# Tuning a minibinder against a mismatch-specific DNA glycosylase

Our target was a mismatch-specific DNA glycosylase from a Bacillota bacterium, or possibly one domain of it: MNRLPDYLRKKMKILFIGYNPGLRSAELGHHYAGRSNSFFPFLYQSGLISEPLTYEDDALLLPVYGYGLTNLVSRPSLGIKDLTKEDYREGAALLLSKLLLYKPKIAAYVGIGVYKNFSGRHHIKPGLQEDPIVTGVVDFVLPSTSGLNRMAYKEKLAWFSKLKDLAERKGGLS

Our starting point was this 75-residue minibinder: MDEKEVMKQIEKVIKKYKELAKKADKEDAEVIRQIMRYMMSQLDKAKDLEELLELLEIFVLPFELIVEAIRENRR

Co-folded model of the target and the binder:
């Protein structure tokens, strides 16, 4: 099964960090390609991107918008319950290295569990997090975009809109 | 592998990180040292040979990432 490529560079505006690739995403070689995944719809509807891209366009996010893509765990699985302690330990070491090397302006964790398992912190709520894990990198937690996440669609979208507001400073609401 | 051999391999990986830090510019060298400190802290927490073997593999993984990132910055 093919690993998903990371999309990373210095001076990223936002690095989006998923949990791990689902089996469909890994098979297709595209981030967030799972059926009913709302990641790309939310990027468009929130205004983070200006065109209605799909998972087939994931490689365009970095050069066009400055948005990187990676995961906490690189190993594909059917669900997060298949991930081991070793997967998390390995993934955390690599993710920390990526944050230190590339220093995105914002690390956006797609799912509370992603941030919780990476940081080891408790009582995580969506939104801006206190006490940056890497100095100079803002941590922002988004709800999972999986179709299995039962949070209301409008509520999930609102968090993506708040991320957009954080990323833009010019005359935007704060 | 026994514990002494695993520790010898870990020392070799640490030496590779140190050599990479010497060749990197100031900012990249500090990043490499931060990664090394994290890995050393995990090594101090290892309780048995199995955990040491896992850490040995984990120490290897970021090395290639760091080399690639430094290569990209030289452009």
């Amino acid at each position: 099964m093919n690993r998903l490529p990371d999309y990373l560079r210095k001076k990223m505006k936002i690095l989006f960090i998923g949990y791990n690739p689902g089996l469909r995403s890994a098979e297709l070689g595209h981030h967030y390609a799972g059926r009913s995944n709302s990641f790309f719809p939310f990027l468009y509807q929130s205004g983070l991107i200006s065109e209605p891209l799909t998972y087939e366009d994931d490689a365009l996010l970095l050069p066009v918008y400055g948005y990187g893509l990676t995961n906490l765990v690189s190993r594909p699985s059917l669900g997060i319950k298949d991930l081991t302690k070793e997967d998390y330990r390995e993934g955390a070491a690599l993710l920390l290295s990526k944050l230190l090397l590339y220093k995105p302006k914002i690390a956006a964790y797609v799912g509370i569990g992603v941030y919780k398992n990476f940081s080891g912190r408790h009582h995580i709520k969506p939104g801006l997090q206190e006490d940056p894990i890497v100095t100079g990198v803002v941590d922002f937690v988004l709800p999972s975009t999986s179709g299995l996440n039962r949070m209301a669609y409008k509520e999930k979208l609102a968090w993506f809109s708040k991320l957009k507001d954080l990323a833009e400073r010019k005359g935007g609401l704060s | 592998m026994d514990e002494k051999e695993v520790m010898k391999q870990i020392e070799k990986v640490i030496k590779k990180y140190k050599e990479l830090a010497k060749k990197a510019d100031k900012e990249d060298a500090e990043v490499i040292r931060q990664i090394m400190r994290y890995m050393m802290s995990q090594l101090d927490k290892a309780k048995d040979l199995e955990e040491l073997l896992e850490l040995l593999e984990i120490f290897v993984l970021p090395f290639e990432l760091i080399v690639e990132a430094i290569r990209e910055n030289r452009r």

The site to keep in mind is a helical stretch of the target from E86 to Y102, together with K10 in a loop. It offered nonpolar surface at A93, L94, L96, L100 and L101, and charges at K10, E86, R89, E90 and K98.

Every structure and every verdict on binding came from a prediction, and nothing was measured. A script chose the mutations, each time applying them to the best design so far, which I'll call the current lead.

## 1. I35->L + Y38->P + L61->M

We began with I35 and Y38 in the binder's second helix and L61 in its third. The starting design could not be placed reliably on the target, so their partners were unknown. When we examined predicted binding, the result was a loss, and the start remained the lead.

This variant could not be placed either. Proline may have disturbed the helix, but we had no contacts to test that idea against.

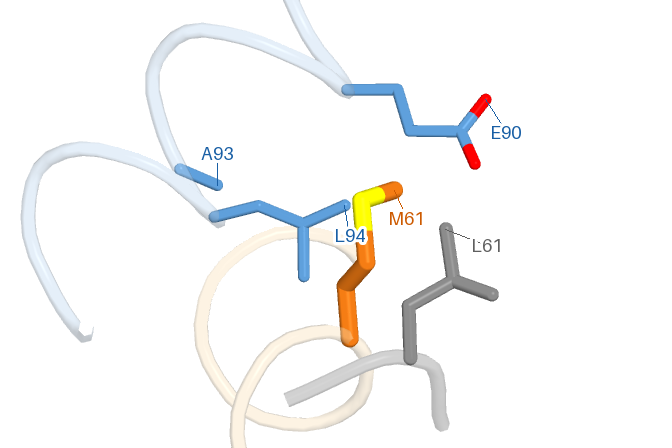
L61->M is shown beside target E90, A93 and L94, with the old side chain gray, the new one orange and the target's residues blue. Here and below, any dashes link polar atoms that lie close in one sampled model; the text follows the consensus of the predictions, so the two can differ.

## 2. D28->H + E51->Q + I66->E

Next came D28 in the second helix and E51 and I66 in the third, again with no known partners. With these mutations in place, the binder was predicted to bind more loosely, so they were dropped.

The pose stayed uncertain. Trading nonpolar isoleucine for a charge could have been costly, but so could removing either acid.

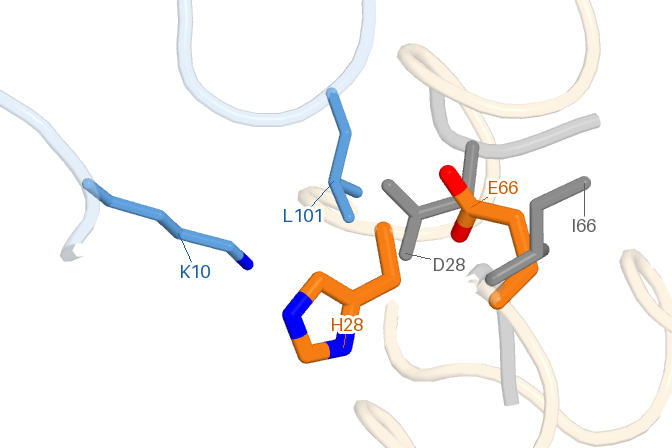
D28->H and I66->E are shown with target K10 and L101.

## 3. M39->F

Here just one residue changed, M39 in the second helix, whose contacts were also unknown. When M39->F was modeled, the complex was stabilized, and this became the current lead.

The binder now had a credible pose, yet F39 made no consistent contact with the target. Perhaps the rigid ring helped organize the binder's own helices.

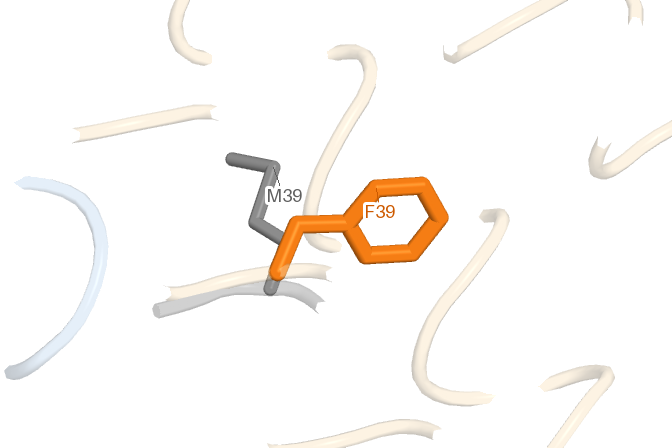
M39->F is shown with no target residue close enough to draw.

## 4. K26->P + V31->A + F59->M

In the second helix, K26 had no regular partner and V31 rested against target L100 and L101. In the third, F59 lay on target A93. Following these mutations, predicted binding was greatly enhanced, and all three joined F39 in the current lead.

A31 still met both leucines, while P26 and M59 made no lasting target contact. The smaller alanine may have let the helices fit together better, but we could not separate its effect from those of the other two mutations.

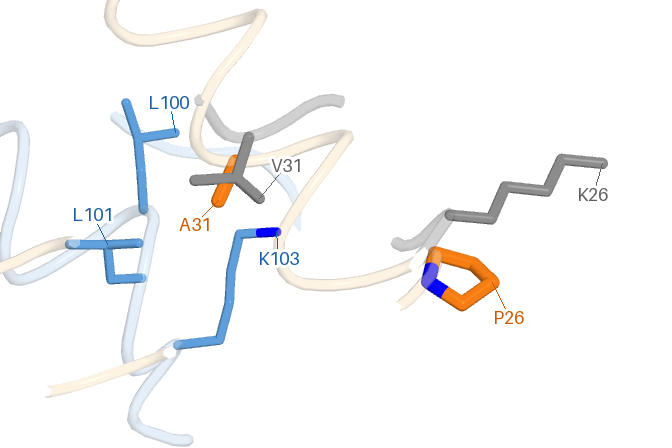
V31->A and K26->P are shown with target L100, L101 and K103.

## 5. E54->L + L65->I + R74->N

On the third helix, E54 formed a salt bridge with target R89, and L65 lay against target L94 and K98. R74, in the tail, had no stable partner. Relative to the current lead, the mutations seemed to leave predicted complex formation about the same, and the lead stood.

L54 packed against target E86 and R89, I65 added target L101, and binder E57 was no longer near the like charge of target E86. These changes may have offset the lost salt bridge.

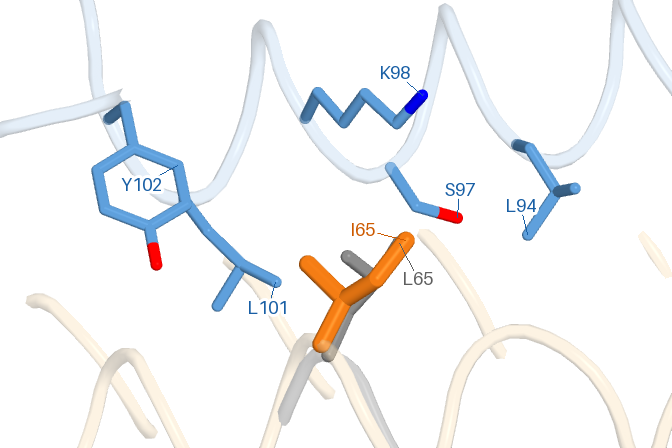
L65->I is shown among target L94, S97, K98, L101 and Y102.

## 6. A24->G

A24 sat in a binder loop without consistently touching the target. We examined predicted binding for the glycine variant and found rough parity, so alanine stayed.

G24 found no partner either. A salt bridge appeared between binder E27 and target K11 without evident benefit, perhaps because exposed charges are already well served by water.

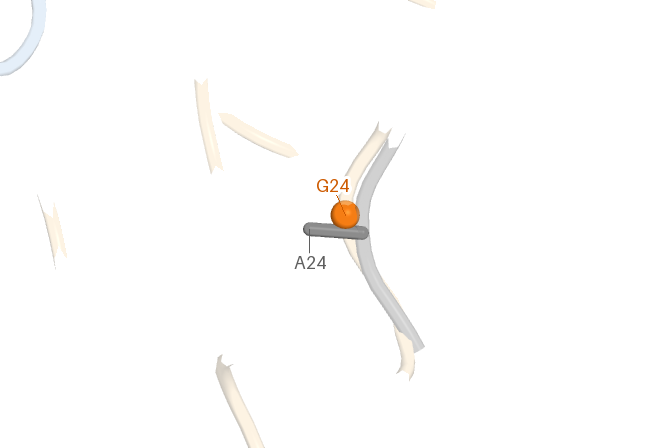
A24->G is shown with no target residue within drawing range.

## 7. Q9->E

Q9, on the first helix, had no persistent target contact. Once it became glutamate, the binder was expected to bind much as before, and the lead was unchanged.

E9 did not engage the target either, so the added charge was probably too remote to matter.

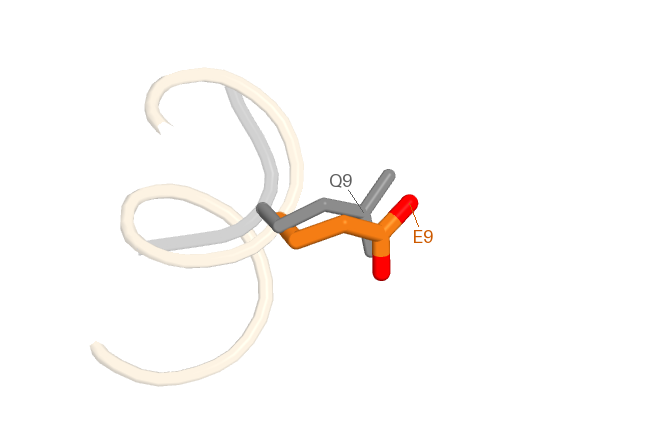
Q9->E is shown without any nearby target residue.

## 8. Y38->F

Back on the second helix, Y38 lay across target A93 and L96. When Y38->F was modeled, the complex was essentially unaffected, and tyrosine was kept.

F38 retained L96 but lost A93, and binder E27 again paired with target K11. The hydroxyl appeared dispensable, at least with the ring still present.

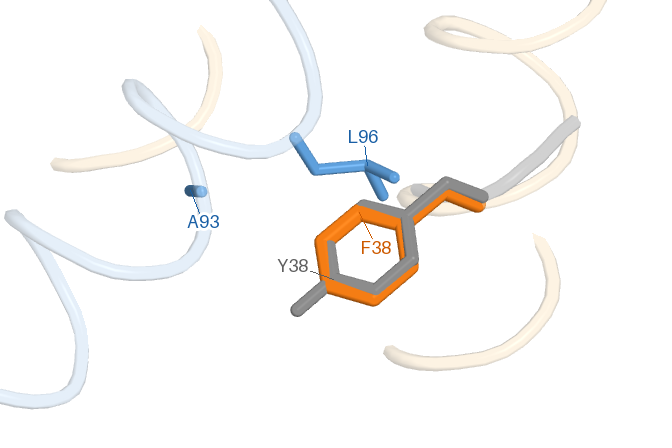
Y38->F is shown beside target A93 and L96.

## 9. A31->M + L61->Y + I66->M

All three residues sat at the interface: A31 on target L100 and L101, L61 on target E90 and L94, and I66 on target L101. Following the mutations, predicted binding was sharply reduced, and they were discarded.

No reliable pose remained. Larger side chains at 31 and 61 could have wedged the helices apart, though no single mutation could be blamed.

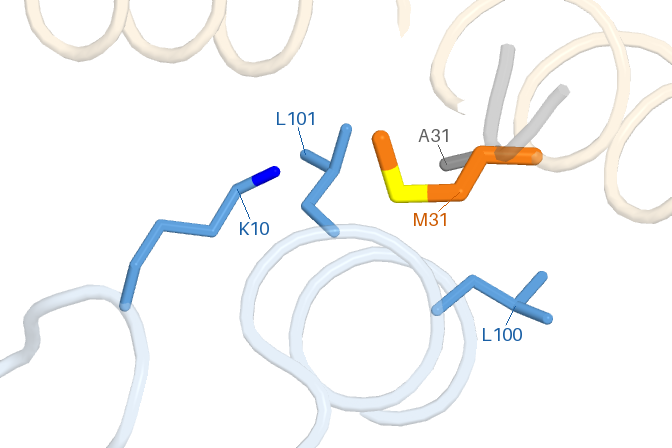
A31->M is shown with target K10, L100 and L101.

## 10. I58->T

I58, on the third helix, leaned on target R89 and E90. Relative to the current lead, threonine seemed to make little difference to modeled complex formation, and it was not carried forward.

T58 only grazed target R89, E90 and A93. This charged end of the site apparently tolerated a smaller, more polar neighbor.

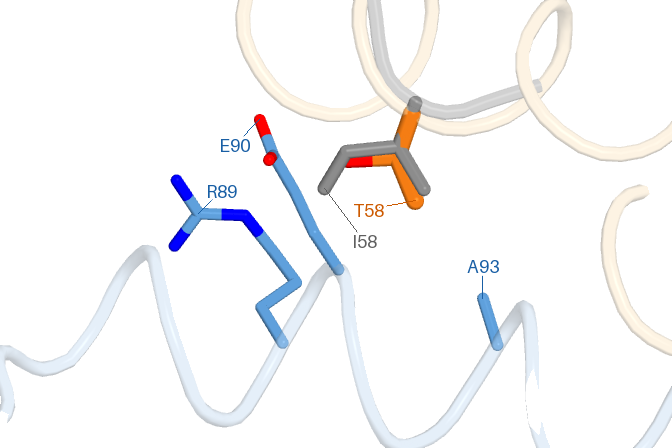
I58->T is shown near target R89, E90 and A93.

## 11. A31->I + I35->E + E68->R

A31 and I35 shared target L100 and L101, with I35 also reaching target S97. On the third helix, E68 just brushed target Y102. Examining predicted binding, we found a large loss, and the lead held.

The variant had no dependable pose. Burying glutamate against leucines is usually expensive, and a branched isoleucine at 31 may have added crowding, although neither was tested alone.

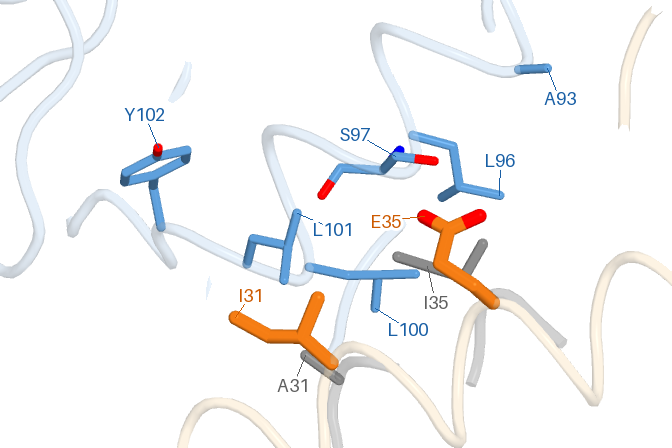
I35->E and A31->I are laid onto the earlier design's pose, near target residues including S97, L100 and L101.

## 12. Q34->R

Q34, on the second helix, rested against target L100. Once arginine took its place, the binder was predicted to bind far more loosely, so glutamine stayed.

This one mutation was enough to leave the pose uncertain. Arginine may have been too long, or its charge may have been repelled by nearby target K103.

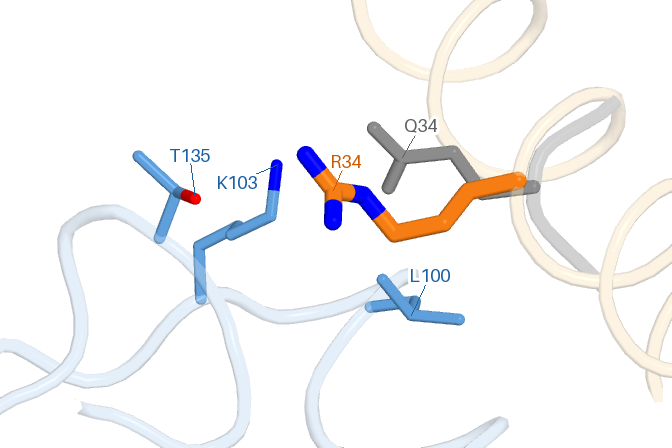
Q34->R is laid onto the earlier design's pose with target L100, K103 and T135.

## 13. Y38->I + F39->L + E68->N

In the current lead, Y38 covered target A93 and L96, F39 now reached A93 too, and E68 skimmed target Y102. When the mutations were modeled, the complex was strongly destabilized, and they were set aside.

I38 kept only L96, L39 lost its target contact, and N68 still skimmed Y102. Binder E57 also moved clear of target E86. Since F38 had given up A93 without a predicted penalty, a likelier explanation was the loss of aromatic bulk at 38, 39 or both.

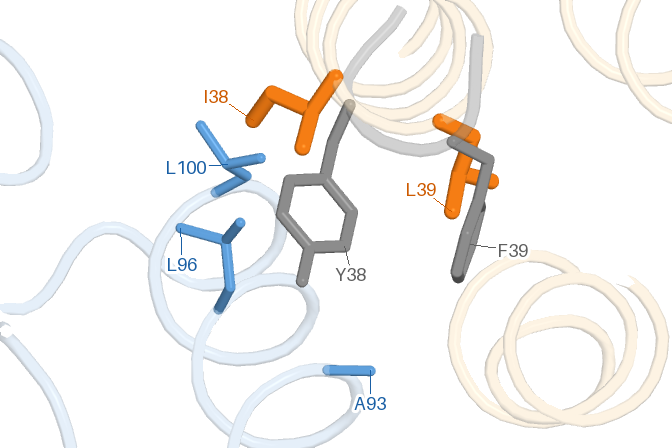
Y38->I and F39->L are shown with target A93, L96 and L100.

## 14. R75->F

R75, the binder's terminal residue, had no settled target contact. Following R75->F, computed binding was practically unaltered, and the lead remained.

F75 found no partner, which suggested that a nonpolar ring offered little without a surface to cover.

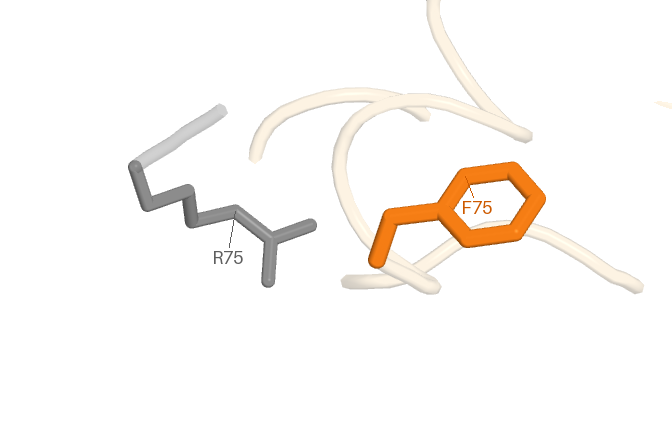
R75->F is shown with the old binder laid onto the new pose and no target residue close enough to draw.

## 15. A31->L + P62->W + L65->Q

A31 faced target L100 and L101. On the third helix, P62 sat against target S97, and L65 against target L94 and K98. Relative to the current lead, these mutations seemed to strongly disfavor predicted complex formation, and none was kept.

The binder could no longer be placed with confidence. Leucine and tryptophan probably overfilled tight spaces, while glutamine may have weakened the nonpolar packing.

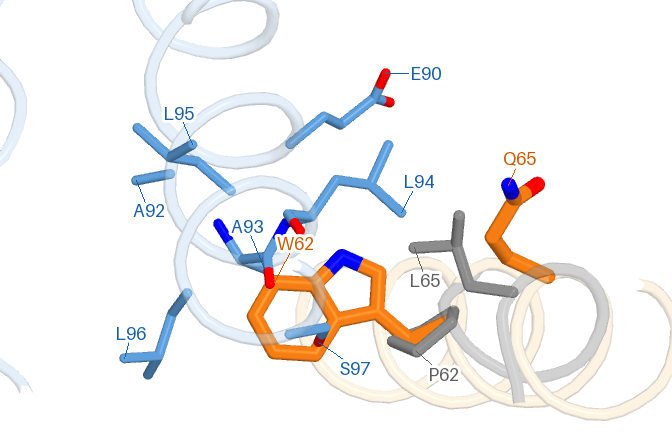
P62->W and L65->Q are laid onto the earlier design's pose, beside target residues including A93, L94 and S97.

## 16. K18->R + E57->K + R75->Q

E57, on the third helix, sat near another negative charge, target E86. K18 in the first helix and R75 in the tail had no regular partners. When predicted binding was examined, the result was near parity, and the lead did not change.

K57 formed a salt bridge with E86, while R18 and Q75 remained unengaged. You might have expected a gain from turning repulsion into attraction, but water may have screened both.

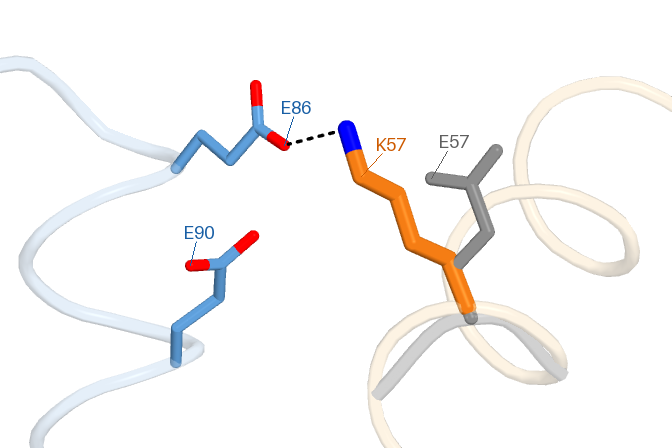
E57->K is shown with target E86 and E90.

## 17. L55->A + L61->F + R74->E

On the third helix, L55 lightly touched target R89, and L61 nestled against target E90 and L94. R74 had no fixed partner. With the mutations made, the binder was expected to bind more loosely, so we kept the lead.

A55 lost its contact, F61 kept the same neighbors, E74 had none, and binder L65 gained target S97 and L101. Those contacts did not readily explain the loss. The ring may have fitted poorly, or alanine may have weakened the binder's core.

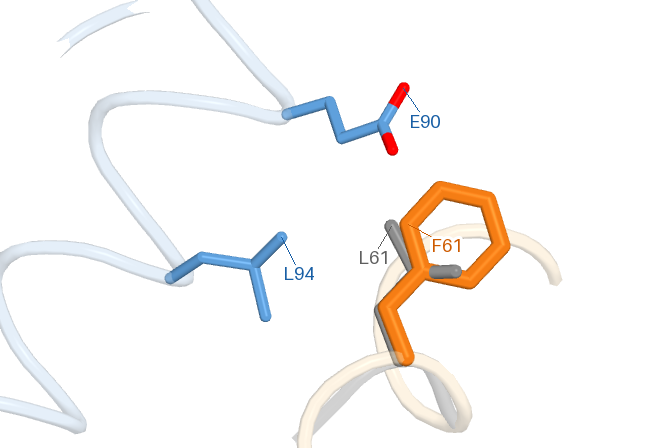
L61->F is shown against target E90 and L94.

## 18. E54->W

This design returned to E54 and its salt bridge with target R89. When E54->W was modeled, the complex was largely unaffected, and glutamate was retained.

W54 lay against target E86 and R89, binder E51 took over the bridge, and binder P62 gained target L94. Meanwhile, binder I58 lost R89 and binder E57 left the vicinity of E86. It looked like an even exchange.

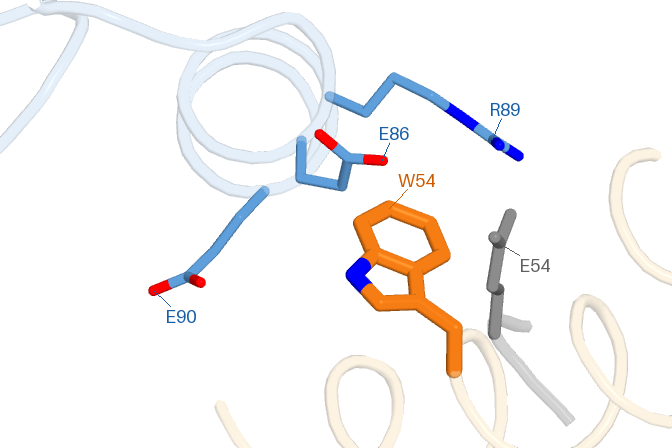
E54->W is shown with target E86, R89 and E90.

## What this target wanted

The best design overall was design 4, which carried K26->P + V31->A + M39->F + F59->M. It had a confidently modeled interface and was predicted to bind far better than the start.

Here is its sequence: MDEKEVMKQIEKVIKKYKELAKKADPEDAEAIRQIMRYFMSQLDKAKDLEELLELLEIMVLPFELIVEAIRENRR

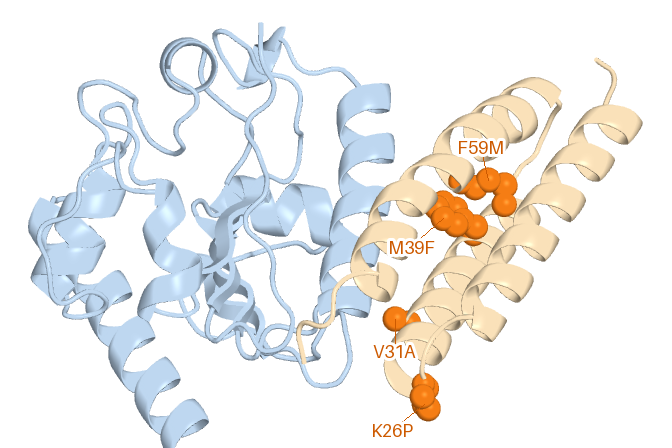
The whole final complex is shown with the target pale blue, the binder pale orange and the side chains that differ from the start as orange spheres.

So what should you take away? The predictions favored two binder helices presenting a mostly nonpolar face. On the second helix, small A31, neutral Q34 and nonpolar I35 covered the patch formed by target L100 and L101, while aromatic rings at 38 and 39 covered A93 and L96. Either tyrosine or phenylalanine served at 38. On the third helix, L61, compact P62, an aliphatic residue at 65, I66 and A69 followed the target from E90 to Y102.

Binder D28 paired with target K10, though its contribution was never isolated. Near target E86 and R89, binder positions 54, 57 and 58 accepted quite different side chains, and new salt bridges brought no clear predicted gain.

The predictions argued most directly against arginine at 34. With less certainty, because those mutations came in groups, they also favored avoiding extra bulk at 31, 61 and 62, a charge at 35, and the loss of both rings at 38 and 39.